# Changing a minibinder against RuvC

Take a look at one aspartate, on a loop just past an acidic helix. In our starting model, arginines and a tyrosine from the binder gather around it. It belongs to our target, the crossover junction endodeoxyribonuclease RuvC from Gammaproteobacteria.

Here is the target: MTIVLGIDPGSRMTGFGVVELRNKELHHITHGVLRLGNRPMPVRLRDIFTGVRELIDEHDVDRFAIETSYVGNNPQTAIKLGQARGVAIAAAAMCDLPVAEYSPREIKKTTVGTGNAAKDQVQFMVKTLLGLANEPAHDSADALAVAICDLNASRFSYAADQTIHTP

And here is our 63-residue starting binder: VIEVADENDPWNQFAATPEGKAQIAERRRLRRKAARGEITPEERALYLRLRREIRERVDEIAQ

Predicted starting complex, target first:
Amino acid sequence: MTIVLGIDPGSRMTGFGVVELRNKELHHITHGVLRLGNRPMPVRLRDIFTGVRELIDEHDVDRFAIETSYVGNNPQTAIKLGQARGVAIAAAAMCDLPVAEYSPREIKKTTVGTGNAAKDQVQFMVKTLLGLANEPAHDSADALAVAICDLNASRFSYAADQTIHTP
Amino acid sequence: VIEVADENDPWNQFAATPEGKAQIAERRRLRRKAARGEITPEERALYLRLRREIRERVDEIAQ
Repeated sequence: MTIVLGIDPGSRMTGFGVVELRNKELHHITHGVLRLGNRPMPVRLRDIFTGVRELIDEHDVDRFAIETSYVGNNPQTAIKLGQARGVAIAAAAMCDLPVAEYSPREIKKTTVGTGNAAKDQVQFMVKTLLGLANEPAHDSADALAVAICDLNASRFSYAADQTIHTP
Repeated sequence: VIEVADENDPWNQFAATPEGKAQIAERRRLRRKAARGEITPEERALYLRLRREIRERVDEIAQ
């Protein structure tokens, strides 16, 4: 059994998804958002850090997965996104979790079968793969998709990844 | 600030019960002991069993 926390970083709202791989099958555990709003940035970063740690502890997470960063056209947006990503990664590292990063292309290829899939196709395929009653919202769907991508990438990893020194 | 998408999913149903709260709390305690290097072999065995039992209980609710 392997439990992955997937994060879709954002400075106003950060998506999360928790997925288990057991007996070669994907099992949904939970998904949602860390709602940060437009509060001062230090408060948002603290809430990302504490929220990620709480999710790891609450759901007994084994691995952390996050989408690779990219630079958009707005430098201030890129800086804030980088801060949110860095804090999320630091929270997982403080819990001694392996951290994996995946490109948007890798995530789409794993979930939809093509690297250039539309966002609506990702939401639909996440719902289908996890047997959800409703399509997850965009941010949490992306977070679930990165978790699925990581579980597919690690599916053939050997028992060494299950060492007790990885809490 | 954590907002779950479906408060009625099987995990949230389990976590809302007194038994669920107790089992999750004990698993968190043992996980933290392991992270500090303070876990005994017996406590590690209990942690792994409890981890499995919690997932089985949630699956029963999902059925």

Each verdict on binding comes from scoring a predicted interface, so structures and outcomes alike are computed rather than measured.

That aspartate is the target's Asp60. The binder's second and third helices face it and its neighbours, while the binder's N-terminal strand pairs with the target strand running from His31 to Arg35. Each step alters the best design so far, the incumbent, and its changes carry forward only if it takes over.

## Ile2Phe and Arg27Leu

Ile2Phe with Arg27Leu is expected to reduce affinity sharply. The binder's Ile2 starts out nestled among the target's Phe16, Leu34 and Leu55, and its Arg27 hydrogen-bonds to the backbone of target Glu58. The variant cannot be placed reliably. A ring may crowd the hydrophobic patch, and leucine cannot donate that bond, but we cannot separate the effects.

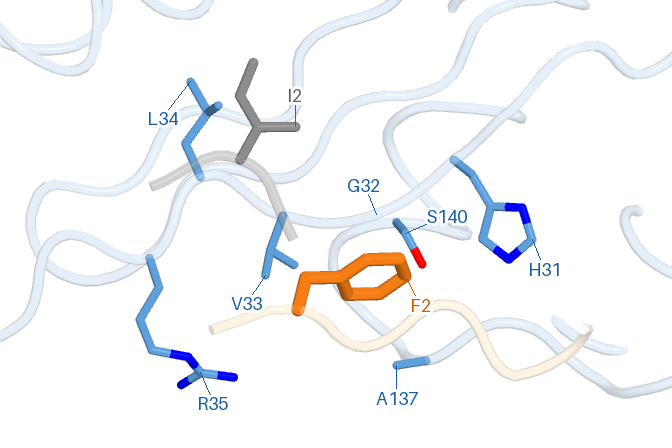
Ile2Phe laid onto the earlier pose near target Val33, Leu34 and Arg35, with the old side chain gray, the new one orange and target residues blue. Dashes in these pictures mark polar contacts in a single prediction; the text follows the consensus of the predictions, so the two can differ.

## Tyr47Asn and Arg55Tyr

Next come Tyr47Asn and Arg55Tyr, far inferior by the score. Both sit on the binder's third helix, where Tyr47 hydrogen-bonds to target Asp60 and Arg55 forms a salt bridge with target Glu20. Again no trustworthy pose emerges. Asparagine may be too short, and tyrosine lacks the charge.

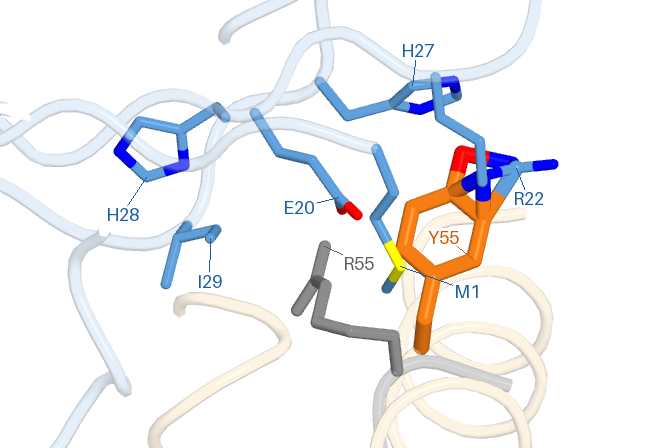
Arg55Tyr beside target Met1, Glu20, Arg22 and Ile29.

## Ile2Leu and Arg28Asn

The pair Ile2Leu and Arg28Asn is inferior by the score. Leucine keeps the target's Phe16, Leu34 and Leu55 but loses Gly51 and Glu54, which suggests that shape matters here as well as hydrophobicity. On the second helix, asparagine gives up the arginine's salt bridges to target Glu54 and Glu58, and only grazes Asp57.

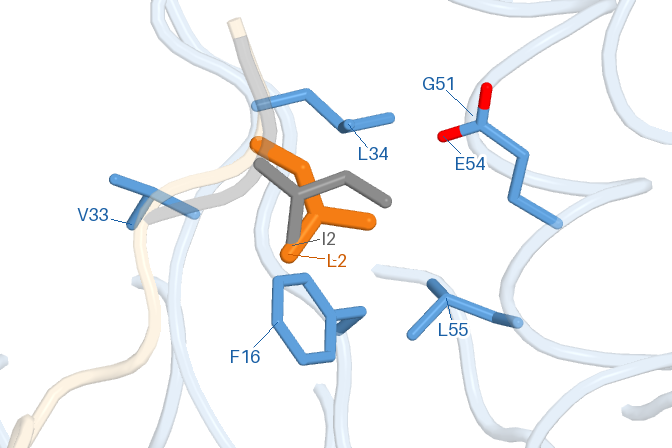
Ile2Leu among target Phe16, Leu34, Gly51, Glu54 and Leu55.

## Asp9Ser and Arg52Glu

Asp9Ser together with Arg52Glu is expected to enhance affinity, and we have a new incumbent. The binder's loop residue 9 only brushes target Ile29 and its surroundings, before and after, while residue 52 on the third helix stays at the fringe of target Met1. These contacts do not explain the gain.

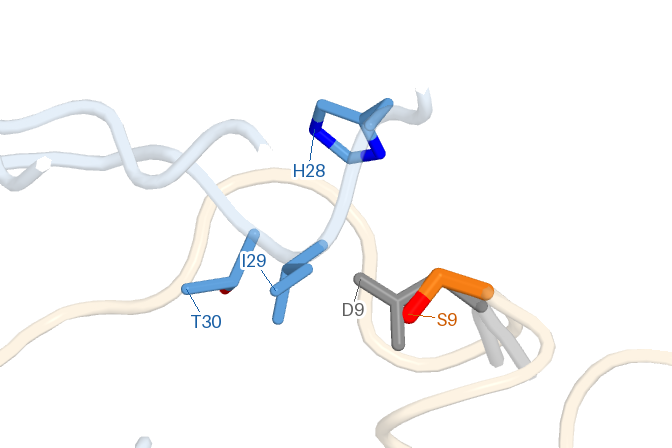
Asp9Ser near target His28, Ile29 and Thr30.

## Trp11Arg and Arg27Pro

With Trp11Arg and Arg27Pro, the design is far inferior by the score, and its pose is unresolved. Trp11, on the binder's first helix, lays a broad ring against target Ile29 and His59, which arginine probably imitates poorly. Proline removes the side-chain bond to the backbone of target Glu58 and may also distort the second helix.

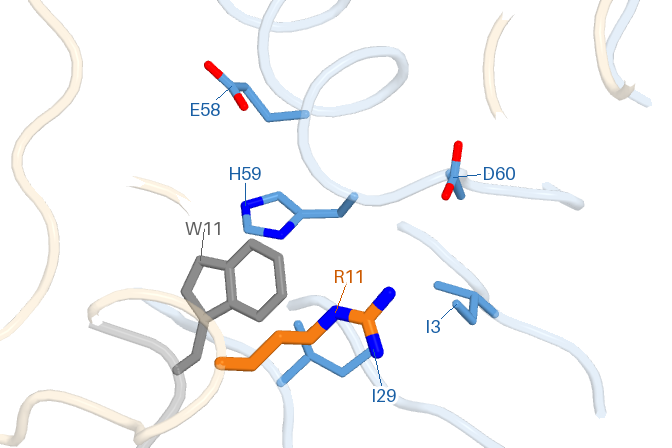
Trp11Arg beside target Ile29, Glu58 and His59.

## Glu3Asp and Arg44Val

Now try Glu3Asp and Arg44Val: a large reduction in affinity is expected. The binder's Glu3 pairs its backbone with target Val33 and forms a salt bridge with Arg35. Aspartate keeps the charge, yet holds no lasting contact, and the binder docks differently. Lost reach is a plausible cause. Position 44 has no persistent target contact either way, though valine could unsettle its helix.

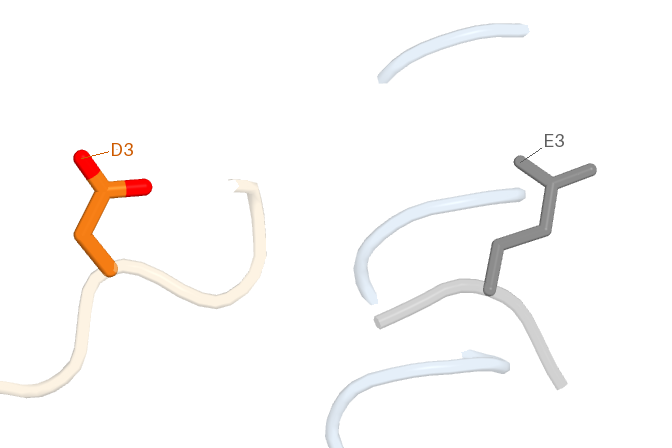
Glu3Asp with the old binder laid onto the new pose, where no target residue is close enough to draw.

## Val1Pro and Ala5Gln

Val1Pro and Ala5Gln, flanking the binder's strand, are superior by the score and join the incumbent. Both preserve their backbone hydrogen bonds, to target Arg35 and His31 respectively. Proline rests on target Asp47 where valine lay against Leu34 and Arg35, and glutamine reaches out to hydrogen-bond with target Ser140.

The binder's Asp6 also settles against target His28 and Thr30, although its Arg55 lets go of Glu20. A better-anchored strand may explain the gain, but neither change earns the credit alone.

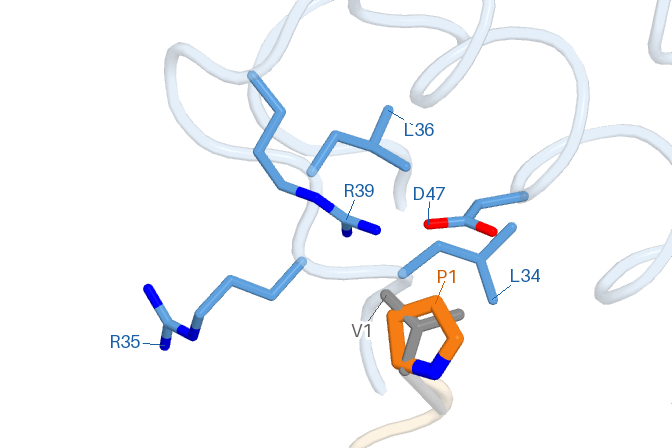
Val1Pro near target Leu34, Arg35 and Asp47.

## Asp6Trp and Tyr47Met

We turn to Asp6Trp and Tyr47Met, which are expected to reduce affinity greatly. In its loop, the binder's Asp6 hydrogen-bonds to target Thr30 and the backbone of His31. Tryptophan cannot accept such bonds and finds no stable contact. Methionine likewise drops the tyrosine's hold on target Asp60, so polar anchors vanish in separate regions.

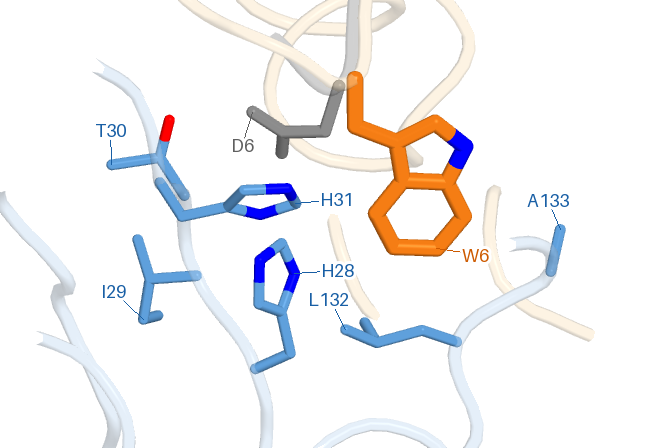
Asp6Trp beside target His28, Thr30 and His31.

## Glu3Ser and Arg55Asn

By the score, Glu3Ser with Arg55Asn is far inferior. Serine maintains the strand pairing but replaces the salt bridge to target Arg35 with a hydrogen bond. Asparagine escapes the like charge of target Arg22 and bonds to Glu20, while losing Met1. That relief does not rescue the pair, perhaps because the charge at position 3 matters more.

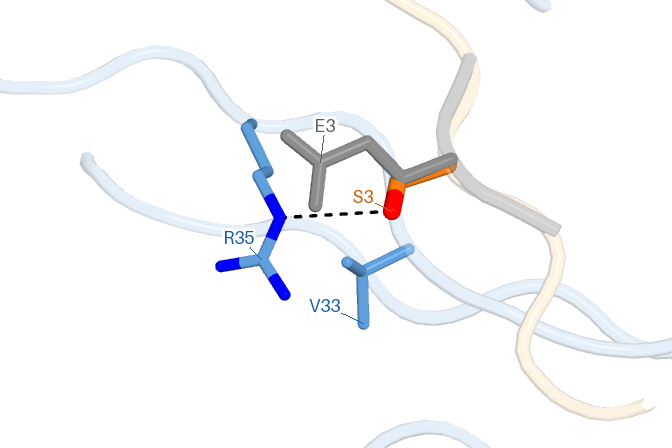
Glu3Ser with target Val33 and Arg35.

## Asp6Asn and Arg28Lys

Asp6Asn and Arg28Lys are expected to reduce affinity. Lysine preserves the salt bridge to target Glu58. Asparagine hydrogen-bonds to target His28, surrendering the aspartate's bonds to Thr30 and the His31 backbone, and the binder's Asn12 loses Thr30 too. That disturbed network is the likelier explanation, though this step does not isolate it.

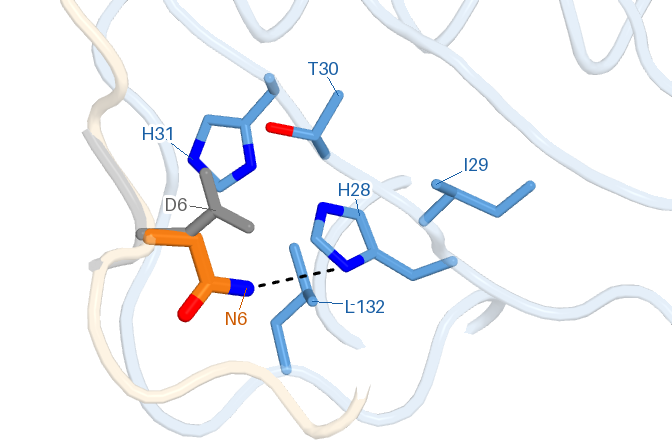
Asp6Asn near target His28, Thr30 and His31.

## Arg27Ile and Arg31Lys

On the second helix, Arg27Ile plus Arg31Lys is far inferior by the score. Isoleucine still touches target Asp60 but cannot bond to the Glu58 backbone. Lysine retains the links to target Asp60 and the Val61 backbone, yet loses the salt bridge to Asp57. Arginine's broad, forked tip seems better suited to spanning these acids.

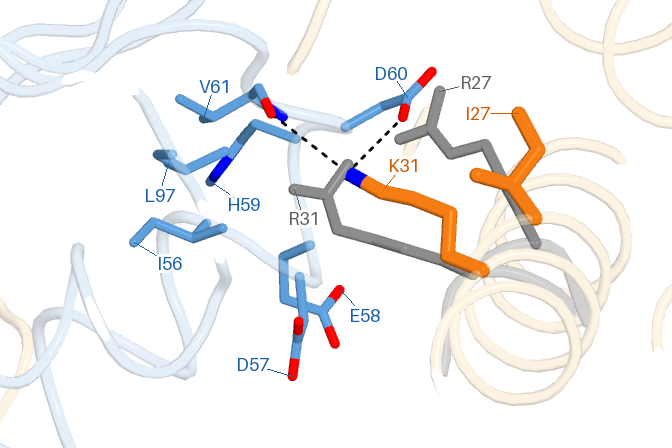
Arg27Ile and Arg31Lys facing target Asp57, Glu58, Asp60 and Val61.

## Glu3Trp and Arg51Lys

A steep reduction in affinity is expected from Glu3Trp and Arg51Lys. Tryptophan lies on target Val33 and keeps the backbone pairing, but forfeits the salt bridge to Arg35. On the third helix, lysine still pairs with the charge of target Asp60, while the arginine's contacts with Asp62, Met1 and the Asp60 backbone disappear. Either loss could contribute.

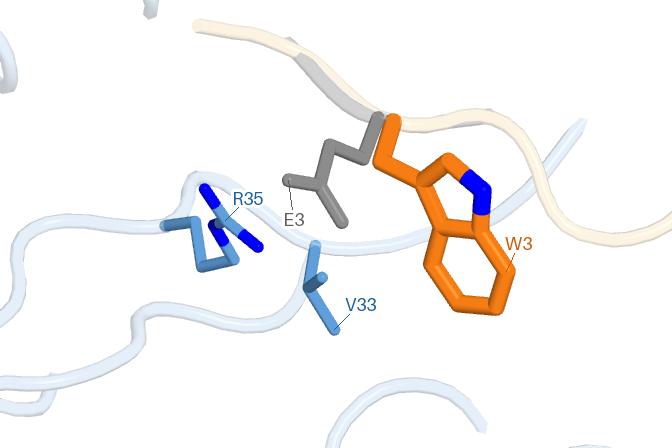
Glu3Trp beside target Val33 and Arg35.

## Asn12Met and Ile24Lys

What about Asn12Met and Ile24Lys? They are far inferior by the score. Lysine, on the second helix, adds a salt bridge to target Glu58, which isoleucine merely touches. But methionine, on the first helix, loses the hydrogen bond to target Thr30, and the binder's Arg51 no longer presses against Asp60. An added salt bridge need not compensate for losses elsewhere.

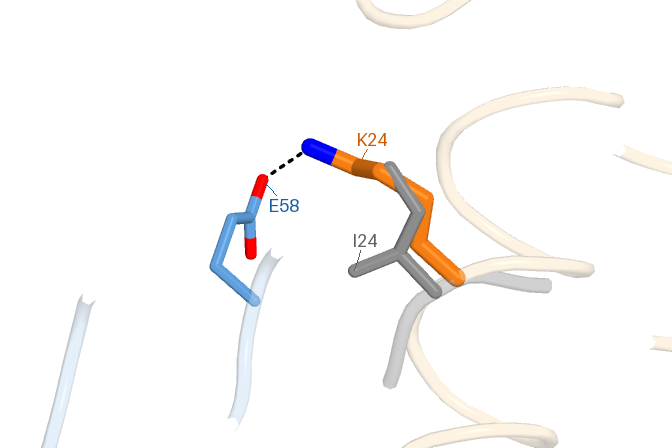
Ile24Lys with target Glu58.

## Arg27Val and Tyr47Leu

Combining Arg27Val with Tyr47Leu is expected to reduce affinity. Valine stays against target Asp60 without bonding to the Glu58 backbone, and leucine scarcely reaches the aspartate that tyrosine hydrogen-bonds to. The binder's Arg31 also loses its salt bridge to target Asp57. Hydrocarbon side chains seem a poor match for this oxygen-rich surface.

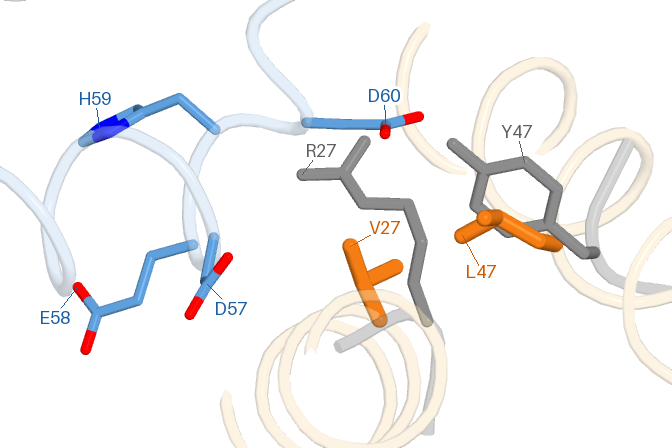
Arg27Val and Tyr47Leu near target Asp57, Glu58 and Asp60.

## Arg28Ala and Tyr47Lys

Arg28Ala paired with Tyr47Lys is superior by the score, and becomes the incumbent. Alanine gives up the salt bridge to target Glu58 but still touches Asp57, where the binder's Arg31 and Arg32 now pack as well. Lysine turns the tyrosine's hydrogen bond with target Asp60 into a salt bridge.

Perhaps the small residue makes room while the new charge suits the aspartate. We cannot divide the credit, but Arg28 is dispensable in this combination.

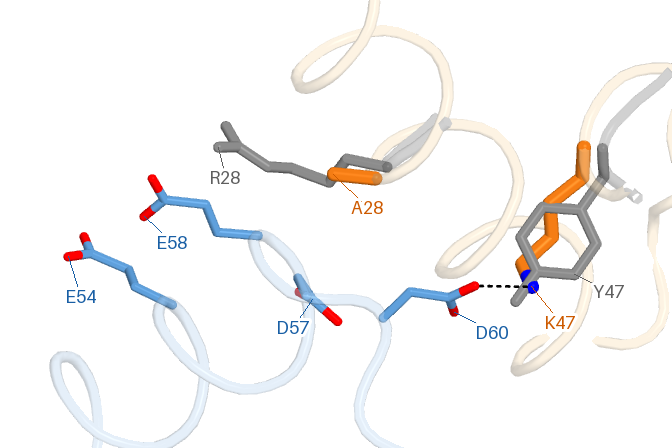
Arg28Ala and Tyr47Lys facing target Glu54, Asp57, Glu58 and Asp60.

## Pro1Trp and Ile2Asn

Pro1Trp and Ile2Asn are expected to reduce affinity substantially. Tryptophan leans on target Leu34 but loses Asp47 and the backbone bond to Arg35. Asparagine all but leaves the hydrophobic patch that isoleucine fills. The pose shifts, and the binder's Glu3 and Gln5 lose their backbone pairing, suggesting that the strand depends on its first residues for anchorage.

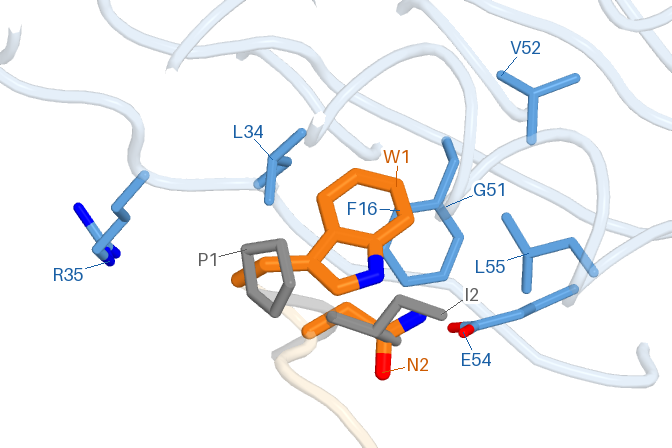
Pro1Trp and Ile2Asn near target Phe16, Leu34, Arg35 and Leu55.

## Ile2Glu and Asp6Asn

Ile2Glu with Asp6Asn comes out far inferior by the score. Glutamate abandons the target's Phe16, Leu34 and Leu55 for His31 and Gly32, and asparagine keeps none of the aspartate's contacts. As the binder shifts, its Pro1 and Glu3 lose their backbone bonds. The cost of burying a charge in that patch may be displacing the strand.

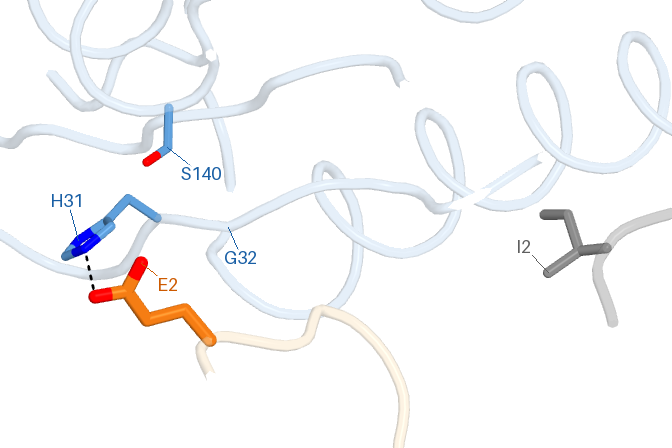
Ile2Glu near target His31, Gly32 and Ser140, with the old binder laid onto the new pose.

## The design with Val1Pro, Ala5Gln, Asp9Ser, Arg28Ala, Tyr47Lys and Arg52Glu

The design carrying these changes is our overall best, far superior to the start by the score, with a confidently predicted interface.

Its sequence is: PIEVQDENSPWNQFAATPEGKAQIAERARLRRKAARGEITPEERALKLRLREEIRERVDEIAQ

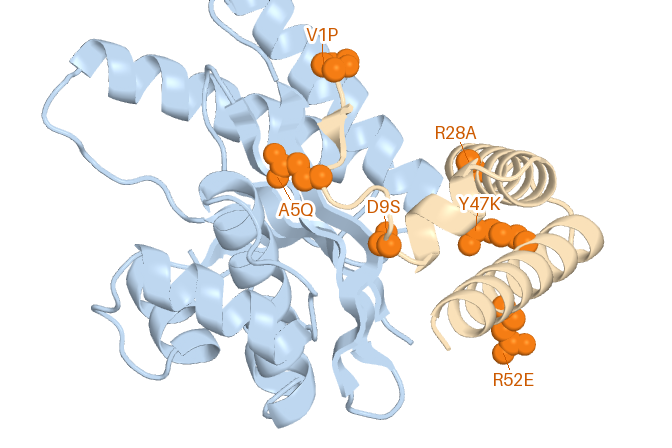
The whole final complex, with the target pale blue, the binder pale orange and side chains that differ from the start as orange spheres.

## What this target wants from a binder

Because changes always come in pairs, these preferences are inferences. Along the target's strand, the predictions favor backbone pairing with His31, Val33 and Arg35, supported by a branched hydrophobic residue at binder position 2, with isoleucine preferred, and a long acidic one at position 3. Proline at 1 and glutamine at 5 do well together. Binder Asp6 and Asn12 supply hydrogen bonds to target Thr30, while Trp11 covers Ile29 and His59.

Around the target's Asp57, Glu58, Asp60 and Asp62, the predictions favor well-placed positive charge: arginines at binder positions 27, 31 and 51, and lysine at 47 alongside a small residue at 28. They also favor keeping Arg55 beside target Met1.

What they disfavor is a polar or aromatic residue at binder position 2, losing charge or reach at 3, disturbing the bonds to target Thr30, and replacing the arginines around Asp60, even with lysine. Above all, avoid offering that aspartate hydrocarbon where it has a polar partner.